The target was the nucleoid-associated protein DEA08_05335 from a Planctomycetota bacterium.

Target sequence: MTGPGGFDLGNLMGMVQQAQQQAEQMKQKMAAELANKTVEGSTGGGMVKVTASGNGELRTLAIDESLYAPGEKDMLEDLIVAAVNVALKKAKELQEEAQQGEMQNMMGGMMGGMGGGGGMPDLSSLLGGMGGPPR

Starting antibody Fv, with heavy chain (HC) and light chain (LC) each numbered sequentially: VH: DVKLVESGGGLVKLGGSLKLSCAASGFTFSDYLMSWVRQTPEKRLELVAVINHGGSMTYYPDTVKGRFTISRDNAQNTLYLQMSSLKSEDTALYYCARSNRDSPTYLDYWGQGTTLTVSS VL: DVVMTQTPLSLPVSLGDQASISCRSSQSFLGLKGKPQVHWYLQKPGQSPKLLIYKTSNRFSGVPDRFSGSGSGTDFTLKISRVEAEDLGVYFCSQSYFGQATFGGGTKLEIK

The two are predicted to dock like this:
């Protein structure tokens, strides 16, 4: 891919591919670490409690018997949904914090490794190209 | 006829500990969820703890979680709040309150309160 | 957490006036299956809070019918059709449907 008087596209593509592999490895490491974390959501004065992993997988549901009152089924269902959403929001916050921290570490490593005279690719665009928020 | 009487408040140093009590009468105490609510010097109300009728489930907001423990003795009709690692922000009038029997979402009777002052 | 915002902070009235106190929730109660769990308490001078209205519009035992509550979505209102001297004090709204229970900052009903 070396053209006359031109930029070497082969070297640029190699650097982009290496950055993509590093970003994918960090994403997988981050997901494994988040799976070991727990978040809690609660509603109904704490009488509905939900736990989830840092990846957003629900683990436990606890409901106090006082919420089983006759005629209050609709309230209970609303409280459960709300508690789940609190837990999922907390898990998403953990994922975003961890993702920002790993991106900083990866960009720092790339800056250091490229400090000898090459231009650094736009890592933000590269990470966006590797496909949006974590699933 | 429903009566809740708090006691045990006082002056405590930063980082200190104190246990509040609430004597209940005029109702079947063991049938009700109980709460502690505090009123700050600015007159704002804050829920600080909830306990279900059997004591198997409790709730604390993040501001007191790990420092406060709610408990109850159904044989003695008494609610407790054990407080530790006290901060200046914990200075308040502490109320014992009873949840409605059908739903823990509102408090139908409150005591007179007992004052905690945390000093440096 | 759900923030309950009360207005006004102070409401001066003459006896016999109609009074209206507003409470706004940071989260909407629309789209829920159940009734909004928004409650009202009155703290008279030198006393502890007492339950007035529960589940938006139900009067607690012994509460006069001049008190009424209403609302939906984010907006809730307590009305007093004819203010009496015994109604003076600080009114608090609360909710415990979304997250932990939270209280409004209070509205002081006082004589002009």
């Amino acid at each position: 891919m070396t053209g006359p008087g031109g930029f070497d596209l082969g070297n640029l593509m190699g650097m982009v591919q290496q950055a993509q592999q590093q970003a994918e490895q960090m994403k997988q490491k981050m997901a494994a670490e988040l799976a070991n974390k727990t978040v809690e959501g609660s509603t109904g004065g704490g009488m509905v409690k939900v736990t989830a992993s840092g990846n957003g997988e629900l683990r436990t549901l606890a409901i106090d018997e006082s919420l089983y009152a006759p005629g209050e089924k609709d309230m209970l269902e609303d409280l459960i949904v709300a508690a789940v959403n609190v837990a999922l929001k907390k898990a998403k916050e953990l994922q975003e914090e961890a993702q920002q921290g790993e991106m900083q570490n990866m960009m720092g490593g790339m800056m250091g490794g490229m400090g000898g005279g090459g231009g650094m690719p736009d890592l933000s665009s590269l990470l966006g190209g590797m496909g949006g928020p974590p699933r | 006829d429903v009566k809740l009487v708090e006691s045990g408040g006082g002056l405590v140093k930063l980082g200190g500990s104190l246990k509040l009590s609430c004597a209940a009468s005029g109702f079947t105490f063991s049938d009700y969820l109980m709460s502690w609510v505090r009123q700050t010097p600015e007159k704002r109300l804050e829920l600080v703890a909830v306990i279900n009728h059997g004591g198997s489930m409790t709730y604390y907001p993040d501001t007191v979680k790990g420092r406060f423990t709610i408990s109850r003795d159904n044989a003695q009709n008494t609610l407790y709040l054990q407080m530790s690692s006290l901060k200046s922000e914990d200075t308040a009038l502490y109320y014992c309150a009873r949840s409605n029997r059908d739903s823990p979402t509102y408090l139908d009777y409150w005591g007179q309160g007992t004052t905690l002052t945390v000093s440096s | 957490d759900v923030v309950m915002t009360q207005t006004p902070l102070s409401l001066p009235v003459s006896l016999g006036d109609q009074a209206s106190i507003s409470c706004r929730s940071s989260q909407s109660f629309l789209g829920l299956k159940g009734k909004p769990q928004v409650h009202w308490y009155l703290q008279k001078p030198g006393q502890s809070p007492k339950l007035l209205i529960y589940k938006t519009s139900n009067r607690f035992s012994g509460v006069p019918d001049r008190f009424s509550g209403s609302g939906s979505g984010t907006d809730f209102t307590l009305k007093i059709s004819r203010v009496e001297a015994e109604d003076l004090g600080v009114y608090f709204c609360s909710q415990s449907y979304f997250g932990q229970a939270t209280f409004g900052g209070g509205t002081k009903l006082e004589i002009k």

All structures and binding effects here are computed estimates that would need confirming by experiment.

## Trial 1: LC Gly34Tyr

LC Gly34, in CDR-L1, hydrogen-bonded through its backbone to target Asp78. Taken alone, the Gly34Tyr variant was predicted to bind less tightly than the starting design, which remained the incumbent. The tyrosine kept the backbone bond and reached target Met75, but LC Gln37 lost its hold on that methionine. The ring probably displaced a neighbor instead of filling empty space.

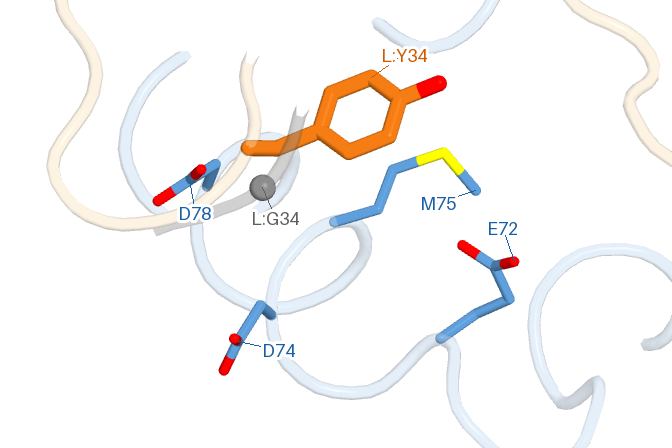
LC Gly34Tyr beside target Glu72, Asp74, Met75 and Asp78, with the old side chain gray, the new one orange and target residues blue. These views use one predicted model apiece and draw its polar contacts as dashes; the discussion ignores those that don't recur across predictions.

## Trial 2: HC Ser99Pro

HC Ser99, in CDR-H3, had no lasting contact with the target. What Ser99Pro did, basically, was boost predicted binding, and the variant became the incumbent. Proline made no lasting contact either, but HC Asn52 now rested against target Met47. Proline restricts the backbone, so it may have steadied the loop and its neighbors.

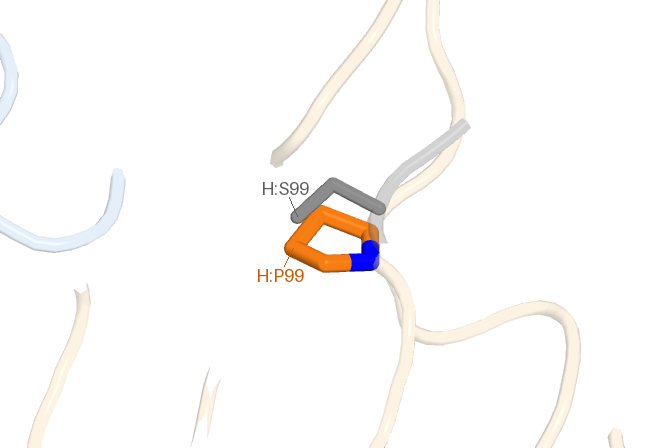
HC Ser99Pro, with no target residue near enough to draw.

## Trial 3: LC Gln37Val

LC Gln37, in CDR-L1, lay against target Met75. Given Gln37Val, the binder was expected to bind worse, so the incumbent stayed. Valine lost that contact, probably because it was too short. LC Tyr97 gained a hydrogen bond to target Asp78 but left target Ala82, and HC Asn52 left target Met47.

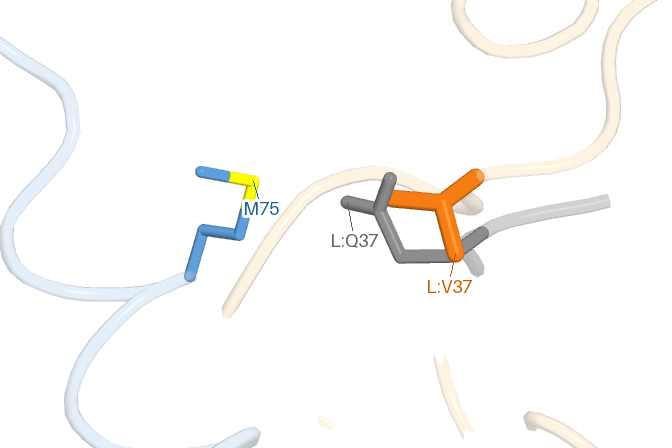
LC Gln37Val near target Met75.

## Trial 4: HC Asp102Gly

HC Asp102, in CDR-H3, touched target Ala69. Asp102Gly in the binder left modelled binding about as it was, and was not kept. Glycine only grazed target Ser66, Ala69, Glu72 and Met75, while HC Leu33 lost contact with target Ser66. The aspartate side chain apparently contributed little.

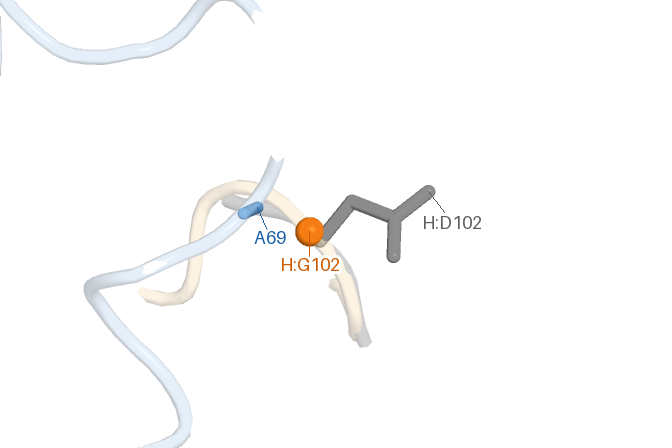
HC Asp102Gly near target Ala69.

## Trial 5: LC Lys33Tyr

LC Lys33, in CDR-L1, leaned on target Asp74, formed a salt bridge with Glu77 and hydrogen-bonded through its backbone to Asp78. With Lys33Tyr made, the binder was predicted to bind far worse, and the edit was dropped. The variant could not be placed reliably on the target, so its contacts were unknown. Replacing a flexible, positive side chain with a neutral ring plausibly cost it an anchor on this acidic helix.

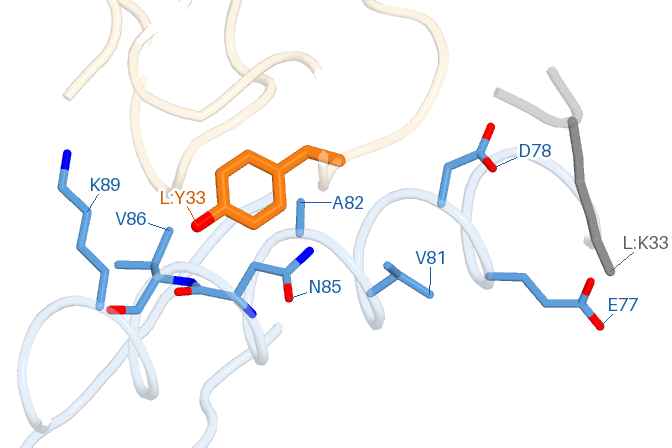
LC Lys33Tyr laid onto the earlier design's pose, with target Glu77, Asp78, Val81, Ala82, Asn85, Val86 and Lys89.

## Trial 6: HC Tyr59Gln

HC Tyr59, in CDR-H2, covered Gly45 and Gly46 in a target loop. On its own, the Tyr59Gln variant was computed to bind less tightly than the incumbent and was set aside.

Glutamine still touched both glycines. LC Phe98 reached target Val86, and LC Gly99 made a backbone hydrogen bond with target Ser42. However, HC Leu33 left target Ser66, HC Val50 left target Gly45, and LC Tyr97 lost its bond to the backbone of target Asp78. Glycines expose their backbone, which a flat ring probably covered better than a flexible amide.

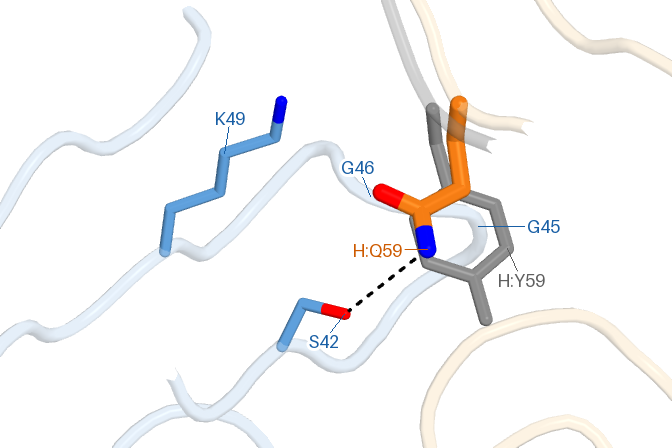
HC Tyr59Gln with target Ser42, Gly45, Gly46 and Lys49.

## Trial 7: LC Gly34Trp

LC Gly34 still made its backbone bond to target Asp78. What Gly34Trp did was sharply reduce predicted binding, leaving the incumbent in place. Tryptophan kept the bond and pressed against target Asp74, Met75 and Asp78, and LC Lys33 added contact with Asp78. Yet HC Val50, Asn52 and Ser103 lost target Gly45, Met47 and Met75, respectively. The bulky ring likely gained its local contacts by prying the heavy chain out of position.

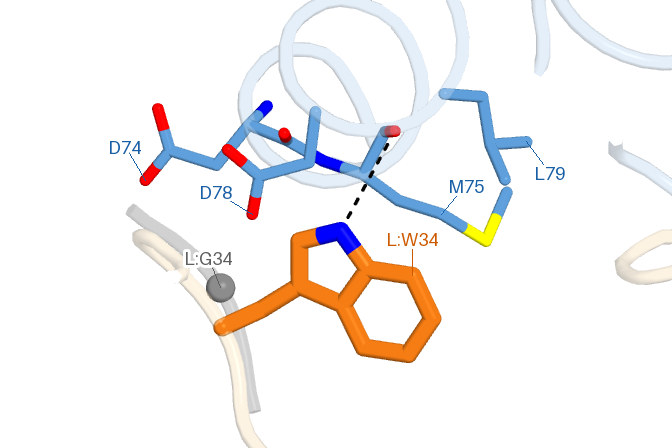
LC Gly34Trp with target Asp74, Met75, Asp78 and Leu79.

## Trial 8: LC Tyr97Leu

LC Tyr97, in CDR-L3, sat against target Asp78, Leu79 and Ala82 and hydrogen-bonded to the Asp78 backbone. Given Tyr97Leu, the binder was expected to bind better, and this variant, still carrying HC Ser99Pro, became the incumbent. Leucine gave up the hydrogen bond but touched the same residues, while HC Thr105 gained target Met75 and Leu79. A smaller aliphatic side chain probably fitted this largely hydrophobic patch better and let CDR-H3 close in.

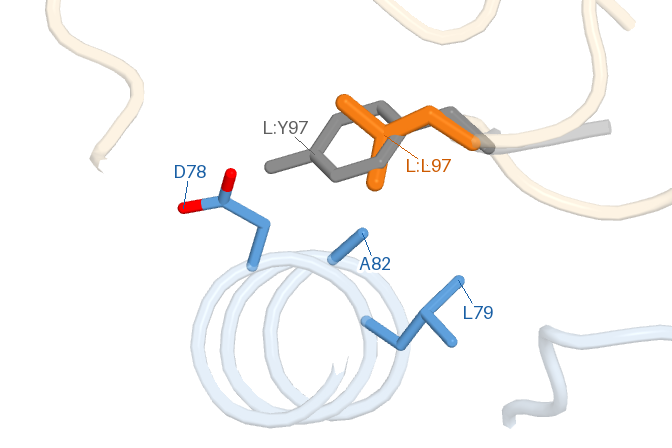
LC Tyr97Leu with target Asp78, Leu79 and Ala82.

## Trial 9: LC Ala101Phe

LC Ala101, in CDR-L3, had no persistent target contact. Ala101Phe in the binder left predicted binding essentially unchanged and was not adopted. The ring reached target Gly44 and Gly45, so there was evidently room for it, but the added contact brought no clear benefit.

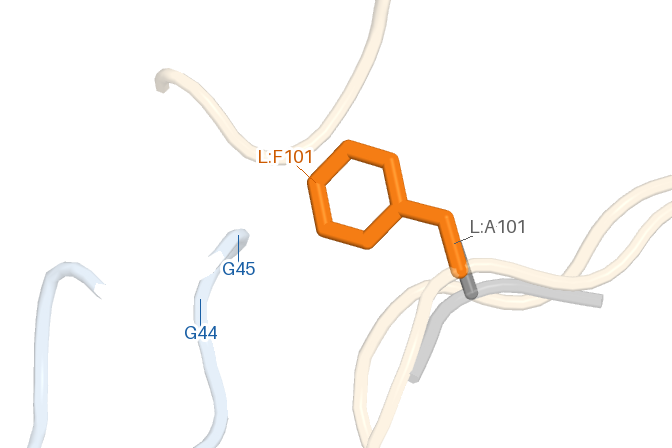
LC Ala101Phe with target Gly44 and Gly45.

## Trial 10: HC Gly54Asp

HC Gly54, in CDR-H2, did not consistently touch the target. With Gly54Asp made, the binder was predicted to bind about equally well, and the incumbent stayed. Aspartate also found no partner, so its charge was probably too distant to matter.

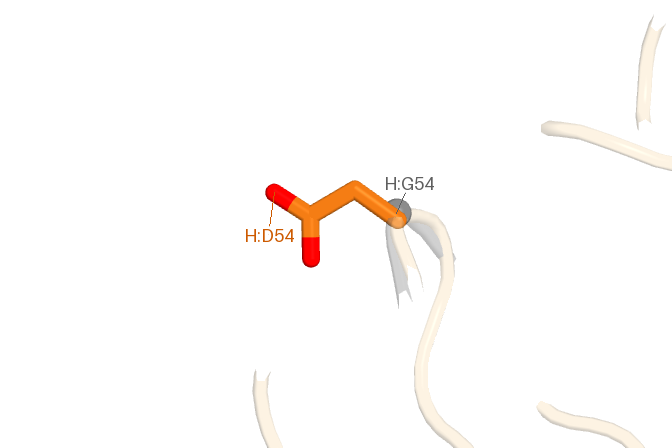
HC Gly54Asp, with no target residue close enough to show.

## Trial 11: HC Tyr59Ser

HC Tyr59 still lay over target Gly45 and Gly46. Taken alone, the Tyr59Ser variant was modelled as binding less tightly than the incumbent and was discarded. Serine only brushed the glycines, HC Leu33 lost target Ser66, and HC Thr105 lost target Met75. Together with the glutamine result, this suggested that the broad ring helped seat the heavy chain, and that a hydroxyl alone was no substitute.

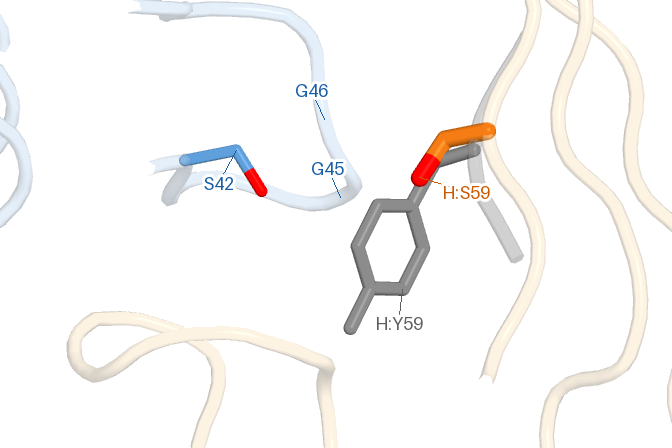
HC Tyr59Ser with target Ser42, Gly45 and Gly46.

## Trial 12: LC Leu97Phe

LC Leu97 nestled against target Asp78, Leu79 and Ala82. What Leu97Phe did, basically, was greatly reduce computed binding, so leucine stayed. Phenylalanine touched the same residues, but HC Asn52 lost target Met47 and HC Thr105 lost target Met75. Since leucine outdid both tyrosine and phenylalanine, its advantage probably came from size and shape more than from simply lacking a hydroxyl.

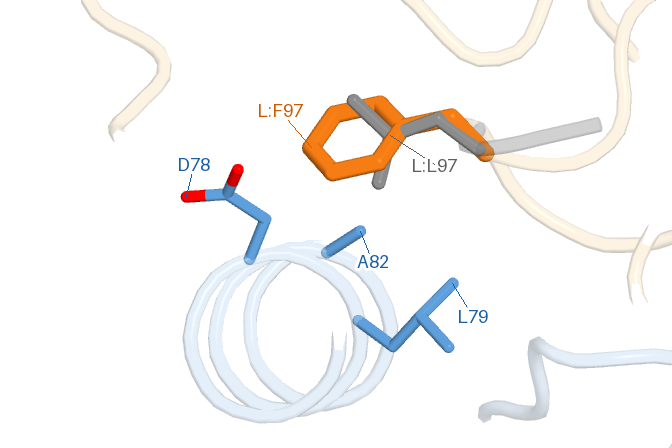
LC Leu97Phe with target Asp78, Leu79 and Ala82.

## Trial 13: HC Asp102Lys

HC Asp102 rested on target Ala69. Given Asp102Lys, the binder was expected to bind much as before, and the edit was not kept. Lysine touched target Glu72 instead, without forming a salt bridge. Acidic, basic and absent side chains had now performed alike, suggesting a permissive position.

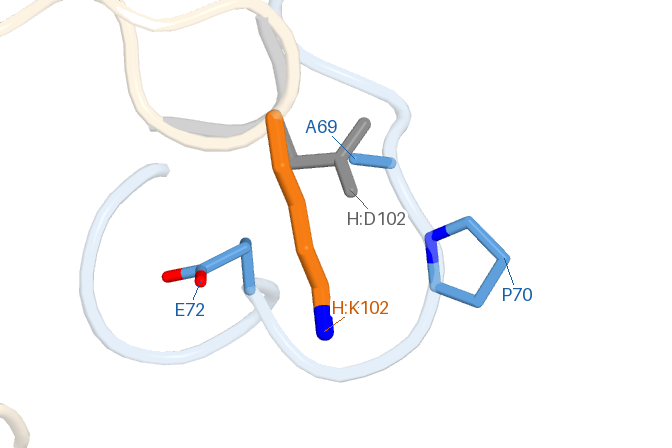
HC Asp102Lys with target Ala69, Pro70 and Glu72.

## Trial 14: LC Gly34Ser

LC Gly34 held target Asp78 through its backbone. Gly34Ser in the binder left predicted binding roughly level, and glycine was retained. Serine kept the backbone bond, added a hydrogen bond to Asp78 and touched target Asp74 and Met75, while HC Thr105 lost Met75. The site seemed to tolerate a small side chain, unlike the rings tried earlier, with gains and losses perhaps cancelling.

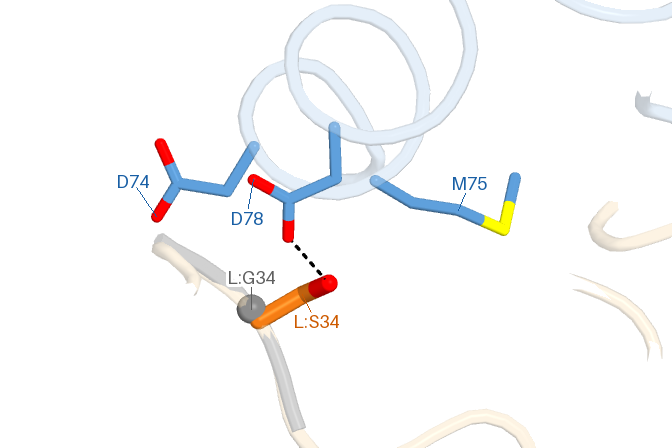
LC Gly34Ser with target Asp74, Met75 and Asp78.

## Trial 15: HC Asn52Lys

HC Asn52, in CDR-H2, touched target Met47 and Asp64 and hydrogen-bonded to the latter. With Asn52Lys made, the binder was predicted to bind far worse, and the incumbent stood.

Lysine formed a salt bridge with Asp64 but left Met47. HC Leu33 lost target Met47 and Ser66, and HC Val50 lost target Gly45. New contacts did not compensate: HC Pro104 met target Met47, LC Phe98 met target Ala82, and LC Leu97 made a backbone bond with target Gly44. The long side chain probably disturbed a snug region, despite its complementary charge.

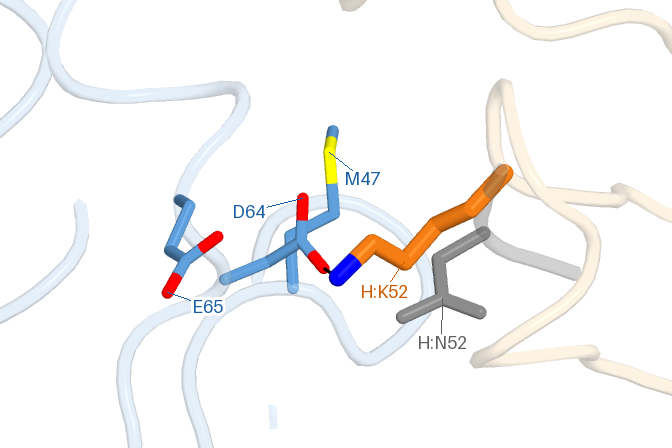
HC Asn52Lys with target Met47, Asp64 and Glu65.

## Trial 16: LC Gln37Glu

In the incumbent, LC Gln37 only skimmed target Met75. On its own, the Gln37Glu variant was computed to bind about as tightly, and it was not carried forward. Glutamate skimmed Met75 in the same way. Unlike valine, it preserved glutamine's length and shape, which may have mattered more than charge.

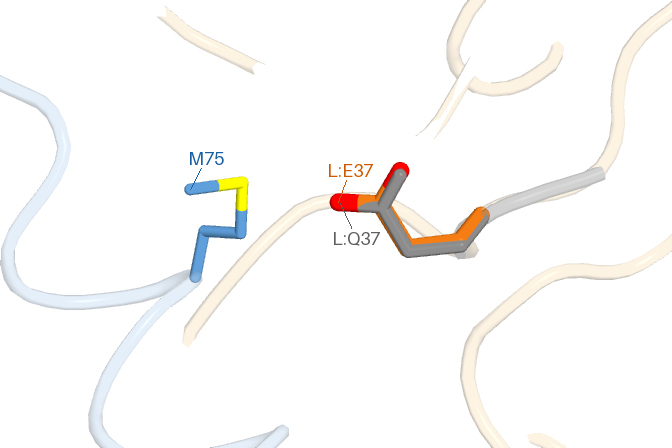
LC Gln37Glu near target Met75.

## Trial 17: HC Thr58Ile

HC Thr58, in CDR-H2, hydrogen-bonded through its backbone to target Lys49. What Thr58Ile did was leave predicted binding about where it was, so the incumbent remained. Isoleucine kept the bond, and HC Met57 picked up target Ala62. Because the bond used the backbone, the side chain probably mattered little.

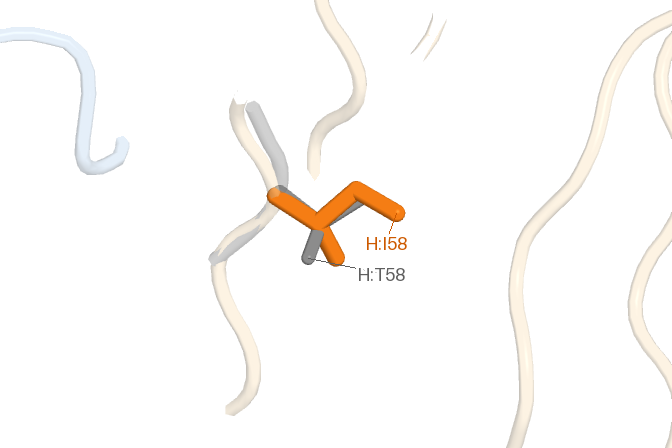
HC Thr58Ile, with no target residue drawn nearby.

## The resulting design

The best design carried HC Ser99Pro + LC Tyr97Leu. It was predicted to bind far better than the start, with moderate confidence in the modelled interface.

Final sequence: VH: DVKLVESGGGLVKLGGSLKLSCAASGFTFSDYLMSWVRQTPEKRLELVAVINHGGSMTYYPDTVKGRFTISRDNAQNTLYLQMSSLKSEDTALYYCARPNRDSPTYLDYWGQGTTLTVSS VL: DVVMTQTPLSLPVSLGDQASISCRSSQSFLGLKGKPQVHWYLQKPGQSPKLLIYKTSNRFSGVPDRFSGSGSGTDFTLKISRVEAEDLGVYFCSQSLFGQATFGGGTKLEIK

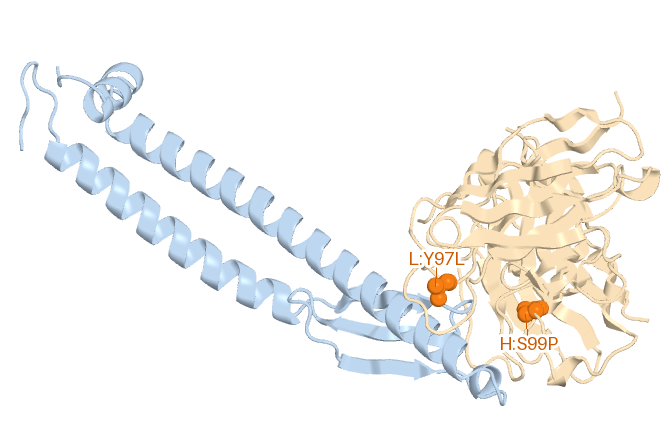
The whole final complex, with the target pale blue, the binder pale orange and side chains that differ from the start as orange spheres.

## What this target wants

On the target helix spanning Asp74 to Ala82, the predictions favored a positive side chain at LC 33 to pair with target Glu77, and glycine or serine at LC 34 with its backbone bonded to target Asp78. They favored leucine at LC 97 against target Leu79 and Ala82, and glutamine or glutamate over valine at LC 37. LC Lys55 also paired with target Glu72, though it was never varied.

Around target Met47, they favored compact, polar asparagine at HC 52 to bond with target Asp64, and tyrosine at HC 59 over target Gly45 and Gly46. Proline at HC 99 seemed to help indirectly. HC 54, 58 and 102 and LC 101 tolerated the changes tried without clear gain.

The predictions argued against rings at LC 33, 34 and 97, lysine at HC 52, and smaller polar residues at HC 59. A new contact or salt bridge was no guarantee of improvement, especially when contacts elsewhere were lost.